Matching side chains to the surface of a bacterial cupin

This site asks a binder to cover exposed nonpolar side chains while accommodating the charged groups and histidines beside them. Burying hydrocarbon is generally favorable, but taking water away from a polar group costs energy unless a partner replaces it. The target is a bacterial cupin domain-containing protein, possibly one domain of a longer chain, and the binder is a helical minibinder of 71 residues. Every structure and every change in binding described here is predicted, not measured.

Target sequence: METKFYPQREMIFTKHPVFDNVKAAMFITSKEANMACVCLIEIAPGSETPIHKHEEQADSVFVVQGHGETYVNGSWQPIEPGDYLYIPVQGEHGTRNTGTEPLRLFVHHSPPLV

Starting binder: GRAEARRLILEALEDNEIVASEEDIDFLTGQVMRMAKSYGANPQQRRNAATFAVESEHARGNLPSVEEALN

Here is the predicted structure of the unmutated complex.
Amino acid sequence: METKFYPQREMIFTKHPVFDNVKAAMFITSKEANMACVCLIEIAPGSETPIHKHEEQADSVFVVQGHGETYVNGSWQPIEPGDYLYIPVQGEHGTRNTGTEPLRLFVHHSPPLV
Amino acid sequence: GRAEARRLILEALEDNEIVASEEDIDFLTGQVMRMAKSYGANPQQRRNAATFAVESEHARGNLPSVEEALN
């Protein structure tokens, strides 16, 4: 497999299959890699991913842009660009966009969700 | 199950005018099944997952549109 390169100007977001007002740009799926899938997630202002968990995946999440809150270890915590979360398998998590700009997250799911 | 997921993929391909080989259809079907299981998707969300799978693979350059395939 060759190195995958995604210039920012060519990035295309697709509406998230489950969460309203959330969109994703997939970079790597199980088609290319068996260890993780990799994407950007954007949550529109005033919107959220509800609290949920994954039976089989751990999440690695880096906050690229925007401001909001994340549900971790039983409580909501503020987040800002540069923050990082590791969510173990079965870890409950959710993210709210409390700002006025898109909340952009760089996300890995291990093993691949897609 | 898998027959439903495949049907949804075929519908999404047609609705979005995107071309896929049998191998690609099988892969996309698996993606719908994994998303449906992971999120506990209802019937509409399973349809949305099929659309997401097809559009995302097209956006990544792995599936041509009908127009692109004709040229």
């Amino acid at each position: 497999m060759e190195t995958k390169f995604y210039p920012q100007r060519e990035m295309i977001f697709t509406k998230h299959p489950v969460f309203d007002n959330v969109k994703a740009a997939m970079f790597i799926t199980s088609k290319e890699a068996n260890m993780a899938c990799v994407c950007l997630i954007e949550i529109a202002p005033g919107s959220e991913t509800p609290i949920h968990k994954h039976e089989e995946q751990a999440d690695s999440v880096f906050v690229v842009q925007g401001h909001g809150e994340t549900y971790v270890n039983g409580s909501w915590q503020p987040i800002e660009p540069g923050d990082y979360l590791y969510i173990p398998v079965q870890g409950e998590h959710g993210t709210r966009n409390t700002g006025t700009e898109p909340l952009r997250l760089f996300v890995h799911h291990s093993p691949p969700l897609v | 199950g898998r027959a439903e997921a495949r049907r949804l993929i075929l519908e999404a391909l047609e609705d979005n005018e995107i071309v896929a080989s049998e191998e690609d259809i099988d892969f996309l079907t698996g993606q719908v099944m994994r998303m449906a299981k992971s999120y506990g998707a209802n019937p509409q969300q399973r349809r949305n997952a099929a659309t997401f799978a097809v559009e995302s693979e097209h956006a990544r350059g792995n599936l041509p549109s009908v127009e692109e395939a004709l040229n």

The target offers Ile12, Thr14, Ala24 and Met26 on strands, and Pro17, Val18, Lys31 and Val114 on loops. Each variant is made from the incumbent, the best design so far, and compared with it. Changes always refer to the binder.

Under Asn48→Leu and Phe52→Asp, both in helix 3, predicted binding to the target is far worse. In the incumbent both residues touch target Pro17, and the phenyl ring also covers Thr14, Ala24 and Met26. The variant cannot be placed reliably. Putting a carboxylate on this largely nonpolar patch is probably costly, although the two changes are not separated here.

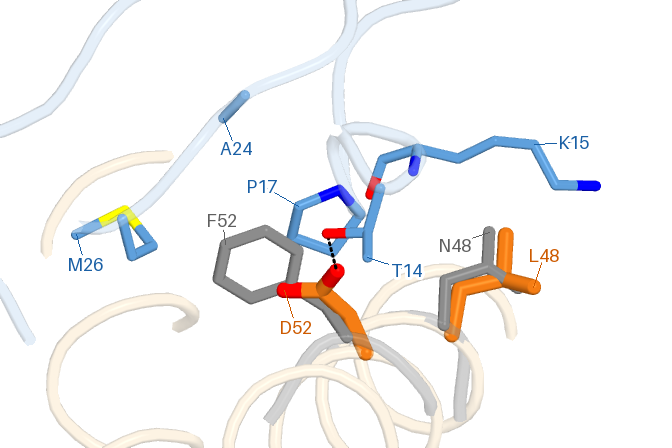
Phe52→Asp and Asn48→Leu near target Thr14, Pro17 and Met26, with old side chains gray, new ones orange and target residues blue. Throughout, dashed lines are the polar contacts of just the one model drawn; the description keeps to bonds found in a majority of the models.

In modelled binding, the Gln31→Met variant is essentially unchanged. The helix 2 glutamine rests against target Val114, which methionine only grazes. Binder Arg34 and Gln45 gain packing while Glu57 loses its salt bridge to target Lys31, so the effects may cancel. Gln31 stays.

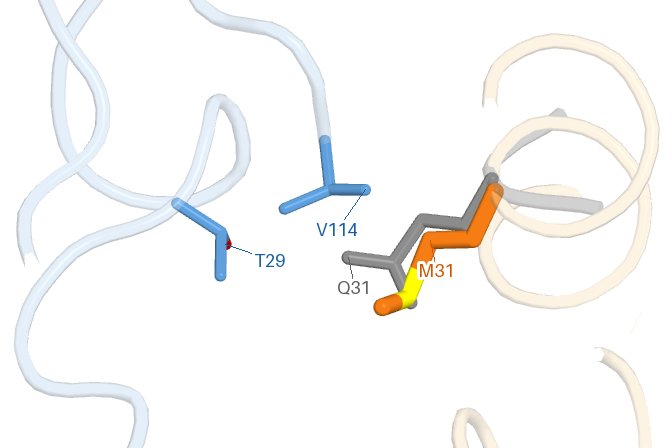
Gln31→Met beside target Thr29 and Val114.

Introduced into helix 3, Gln45→Ile is neutral for predicted binding. Glutamine brushes target Pro17 and Val18, and isoleucine finds no lasting contact. Extra hydrocarbon presumably earns little unless it is buried, and the change is not kept.

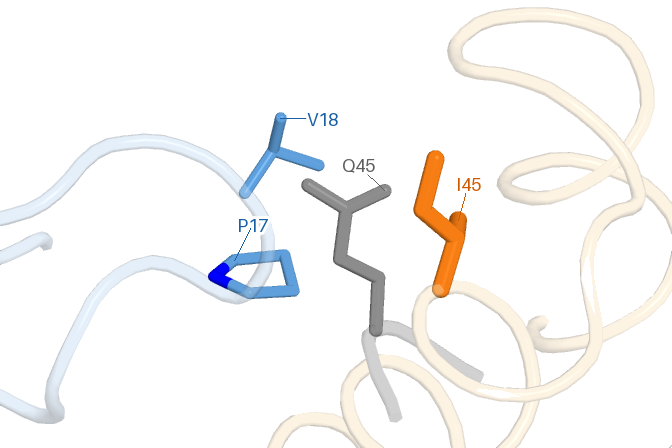
Gln45→Ile beside target Pro17 and Val18.

With Asn48→Ile, binding is expected to be worse. Asparagine lies against target Pro17, but the variant has no dependable pose, so contacts cannot explain the loss. A small polar side chain may fit here better than a branched nonpolar one.

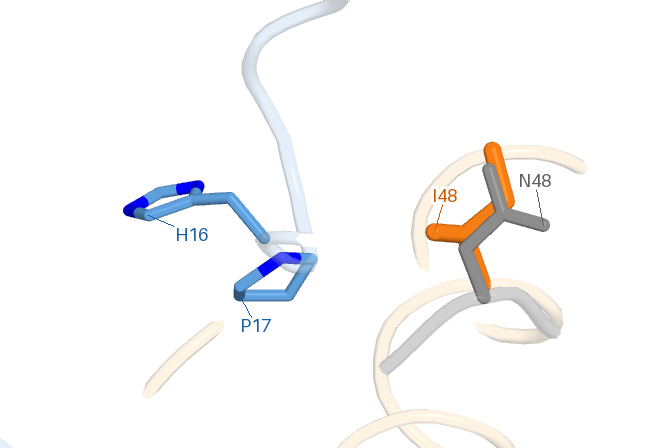
Asn48→Ile beside target His16 and Pro17.

The Ala49→Trp variant is severely impaired in computed binding. This helix 3 alanine just reaches target Pro17, and with tryptophan the complex has no well-defined arrangement. The likely reason is that an indole does not fit where a methyl group did.

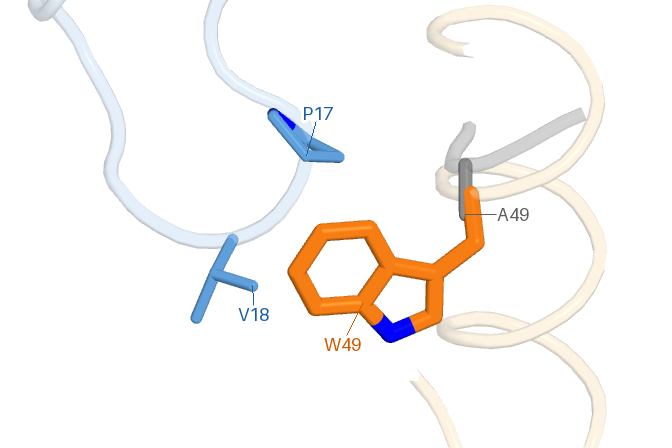
Ala49→Trp beside target Pro17 and Val18.

Together, Lys37→Leu in helix 2 and Asn62→Leu in a loop are a predicted setback. Leu37 gives up the salt bridge to target Glu56 without a replacement, while position 62 still only skims target Lys31 and Glu32. Binder Glu57 also loses its bridge to Lys31. The lost ion pairs plausibly account for the result.

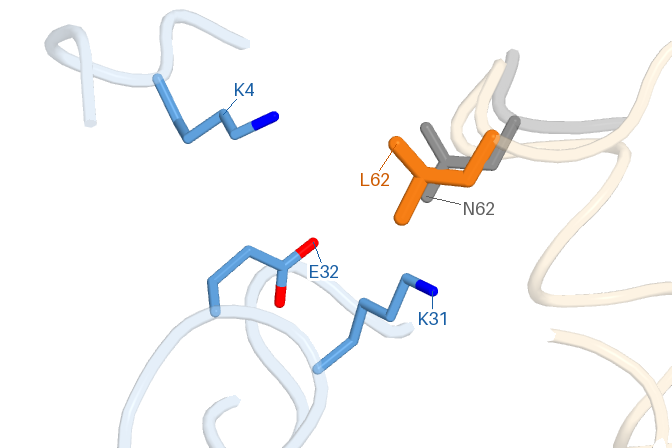
Asn62→Leu near target Lys4, Lys31 and Glu32.

Under Tyr39→Gln, modelled binding is worse. From helix 2, the tyrosine nestles among target His16, Val18, Phe19, His54 and Leu113, whereas glutamine retains only Val18. An amide apparently cannot supply the broad surface of a ring.

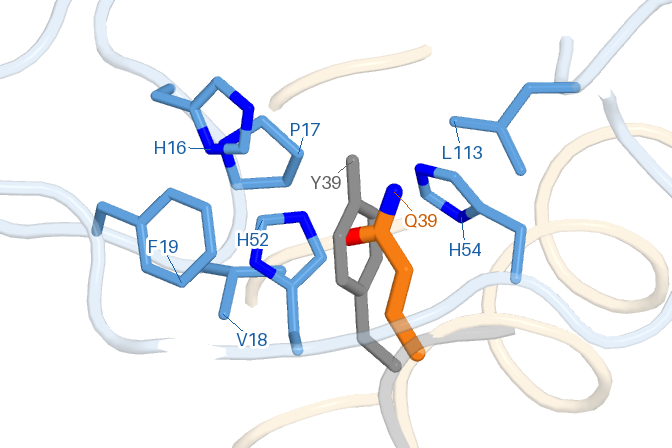
Tyr39→Gln among target His16, Val18, Phe19, His54 and Leu113.

In predicted binding, the variant with Lys37→Ile and Tyr39→Leu is impaired. The bridge to target Glu56 disappears, and leucine, like glutamine, reaches only target Val18. Either loss could matter, but the contacts suggest that hydrophobicity alone does not replace the ring. The starting design remains the incumbent.

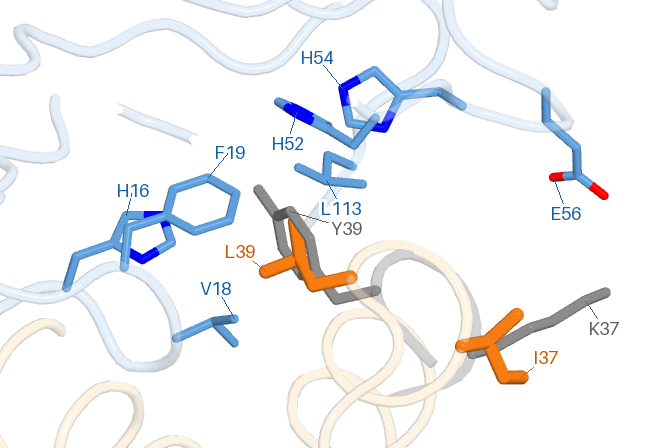
Tyr39→Leu and Lys37→Ile near target Val18, Phe19, His54 and Glu56.

Introduced into helix 3, Arg60→Met is a predicted improvement. Arginine touches target Met26, hydrogen bonds to Thr29 and the Phe27 backbone, and pairs with Glu32. Methionine instead lies along target Met26, Phe27, Ile28 and Thr29. Nearby, binder Ser56 gains contact with Met26, and Glu57 trades its salt bridge for a hydrogen bond to Thr29. A flexible nonpolar chain probably suits this strand because it sheds water more cheaply than arginine. Met60 is carried forward.

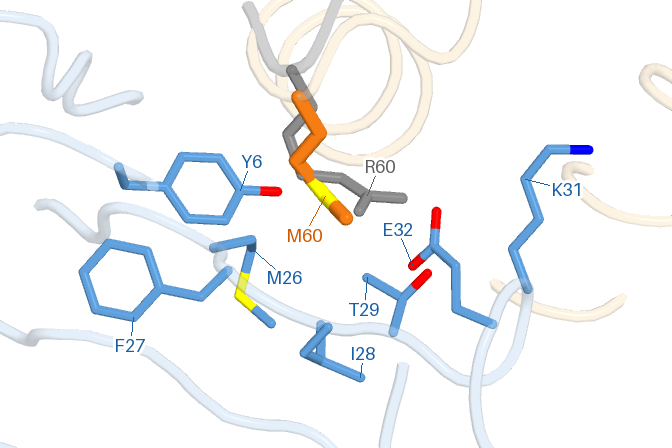
Arg60→Met along target Met26, Phe27, Ile28, Thr29 and Glu32.

With Gly40→Lys in a loop and Glu55→Leu in helix 3, computed binding is better. Lys40 makes only glancing contact with the target's Glu55, binder position 55 keeps its contact with target Thr14, and binder Asn48 gains a hydrogen bond to the Pro17 backbone. Leucine may suit the threonine methyl group, and lysine may add electrostatic attraction, but neither can be credited alone. Both join the incumbent.

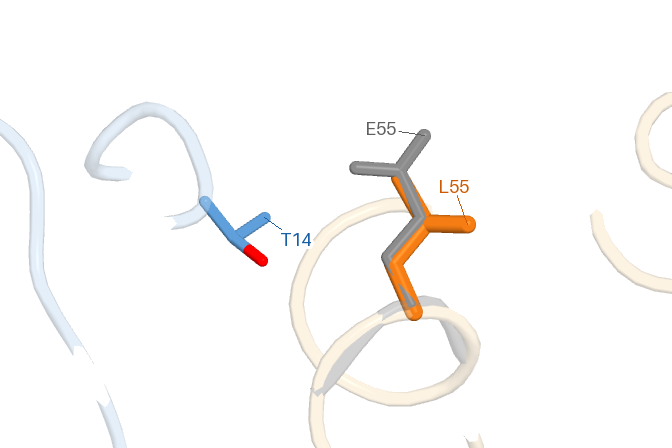
Glu55→Leu beside target Thr14.

The Phe27→Val variant is improved in modelled binding. This helix 2 ring leans on target Ser30 and Lys31, and valine keeps only Lys31. However, binder Gln31 now hydrogen bonds to target Thr29 and Ser30, and binder Arg34 to the backbone of target Pro112. The smaller side chain may let its neighbors settle into place. Val27 is kept.

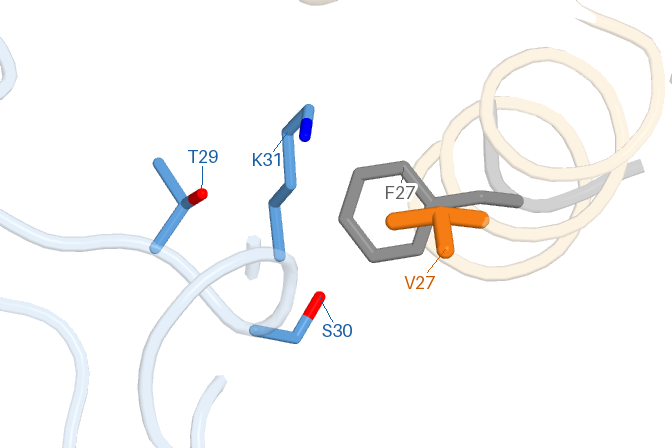
Phe27→Val near target Thr29, Ser30 and Lys31.

In this new incumbent, Gln45→Tyr is a setback for predicted binding. Both side chains rest on target Val18, and binder Phe52 even adds contact with target Lys15. The contacts do not explain the decline.

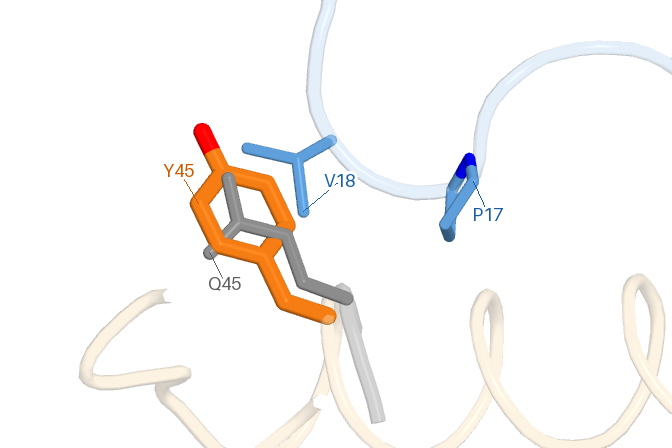
Gln45→Tyr beside target Pro17 and Val18.

Under Ala49→Ser, expected binding is about the same. Both residues lightly touch target Pro17. Set beside the tryptophan result, this suggests that size matters more here than a little polarity. Ala49 stays.

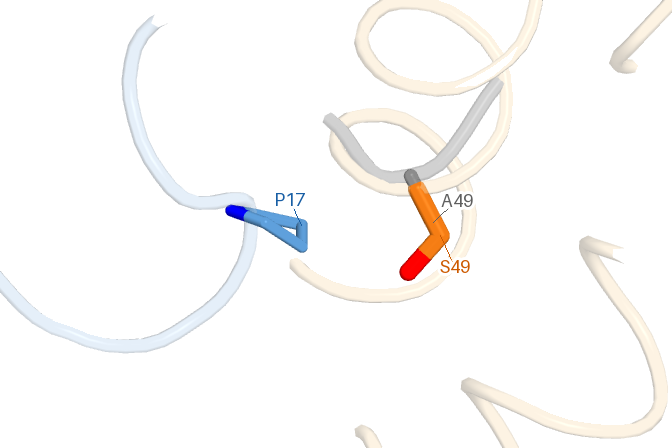
Ala49→Ser beside target Pro17.

In computed binding, the Leu55→Arg variant is essentially unchanged. Arginine preserves the contact with target Thr14, perhaps through its methylene groups, so the position does not seem to require a strictly nonpolar residue. The incumbent retains leucine.

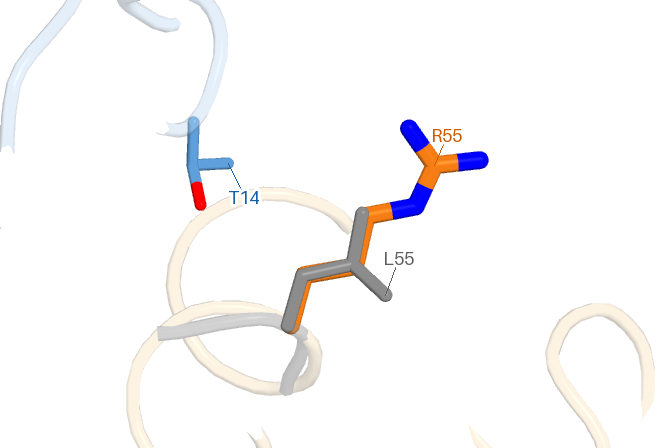
Leu55→Arg beside target Thr14.

Introduced together, Asp24→Leu in helix 2 and Glu57→Arg in helix 3 set predicted binding back. Leu24 touches target Lys31 but cannot form the aspartate's salt bridge. Arg57 keeps the hydrogen bond to target Thr29 and pairs with Glu32, while binder Asn62 loses its contacts with target Lys4, Lys31 and Glu32. One new ion pair apparently does not repay the disturbed polar network.

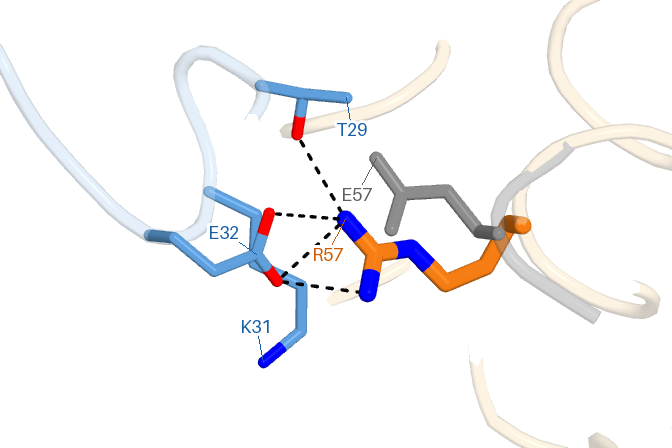
Glu57→Arg near target Thr29, Lys31 and Glu32.

Under Met35→Trp in helix 2 and Asn62→Arg, modelled binding is far worse. Methionine touches target Val114, and tryptophan extends to His16, Pro17 and Leu113, while binder Tyr39 loses its hold on His16. Arg62 exchanges hydrogen bonds to target Lys4 and Glu32 for a Glu32 salt bridge and bonds to Tyr6 and the target backbone. Crowding or the burial of charge may outweigh these added contacts, although neither change is isolated.

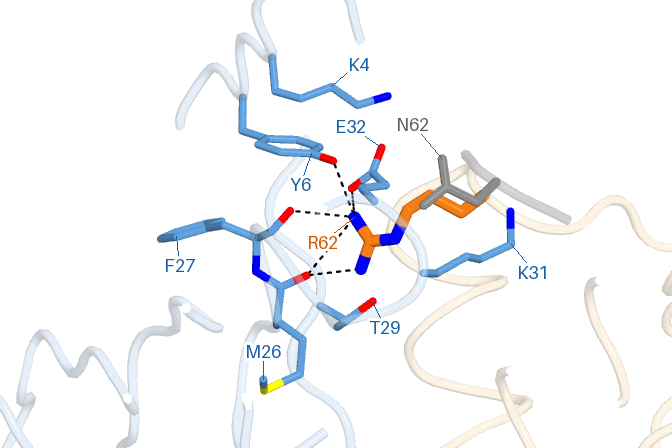
Asn62→Arg near target Lys4, Tyr6, Met26, Phe27, Lys31 and Glu32.

The variant with Ala59→Val and Met60→Asp is impaired in predicted binding. In helix 3, alanine meets target Ile12 and methionine covers Met26 through Thr29, but neither replacement holds a stable contact. Aspartate is probably too short and too strongly hydrated for this surface, and valine may contribute to the loss.

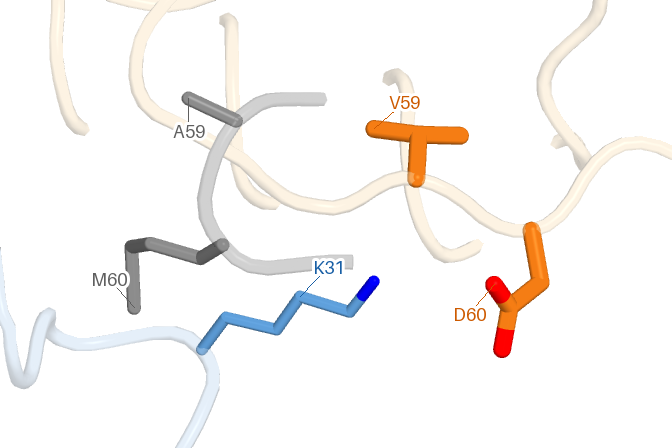
Met60→Asp and Ala59→Val with target Lys31, the old binder laid onto the new pose.

The best design overall carries Phe27→Val, Gly40→Lys, Glu55→Leu and Arg60→Met. It is predicted to bind far better than the start, and its interface is modelled with confidence.

Final binder: GRAEARRLILEALEDNEIVASEEDIDVLTGQVMRMAKSYKANPQQRRNAATFAVLSEHAMGNLPSVEEALN

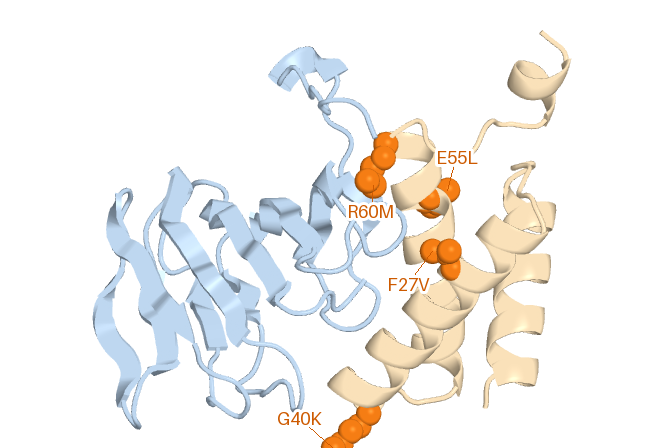
The final complex, with the target pale blue, the binder pale orange and side chains that differ from the start as orange spheres.

The predictions favor a binder with aromatic rings at 39, among the target's histidines, Val18 and Phe19, and probably at 52, over Pro17, Ala24 and Met26. Position 60 does best with a flexible nonpolar chain along the target strand, and position 27 with a compact one. Around these, the favored design keeps polar partners: binder Asp24 for target Lys31, Lys37 for Glu56, Asn48 for the Pro17 backbone, Glu57 for Thr29, and Asn62 for Lys4 and Glu32. Most of these partners are tested only in paired changes, so their individual weights are uncertain. Position 55 accepts leucine or arginine, while 49 should stay small.

The predictions argue against aspartate at 52 or 60, branched nonpolar residues at 48, tyrosine at 45, and enlarging 35 and 62 together. They favor side chains that match the local surface and leave their neighbors' interactions intact, even over ones that touch more of the target.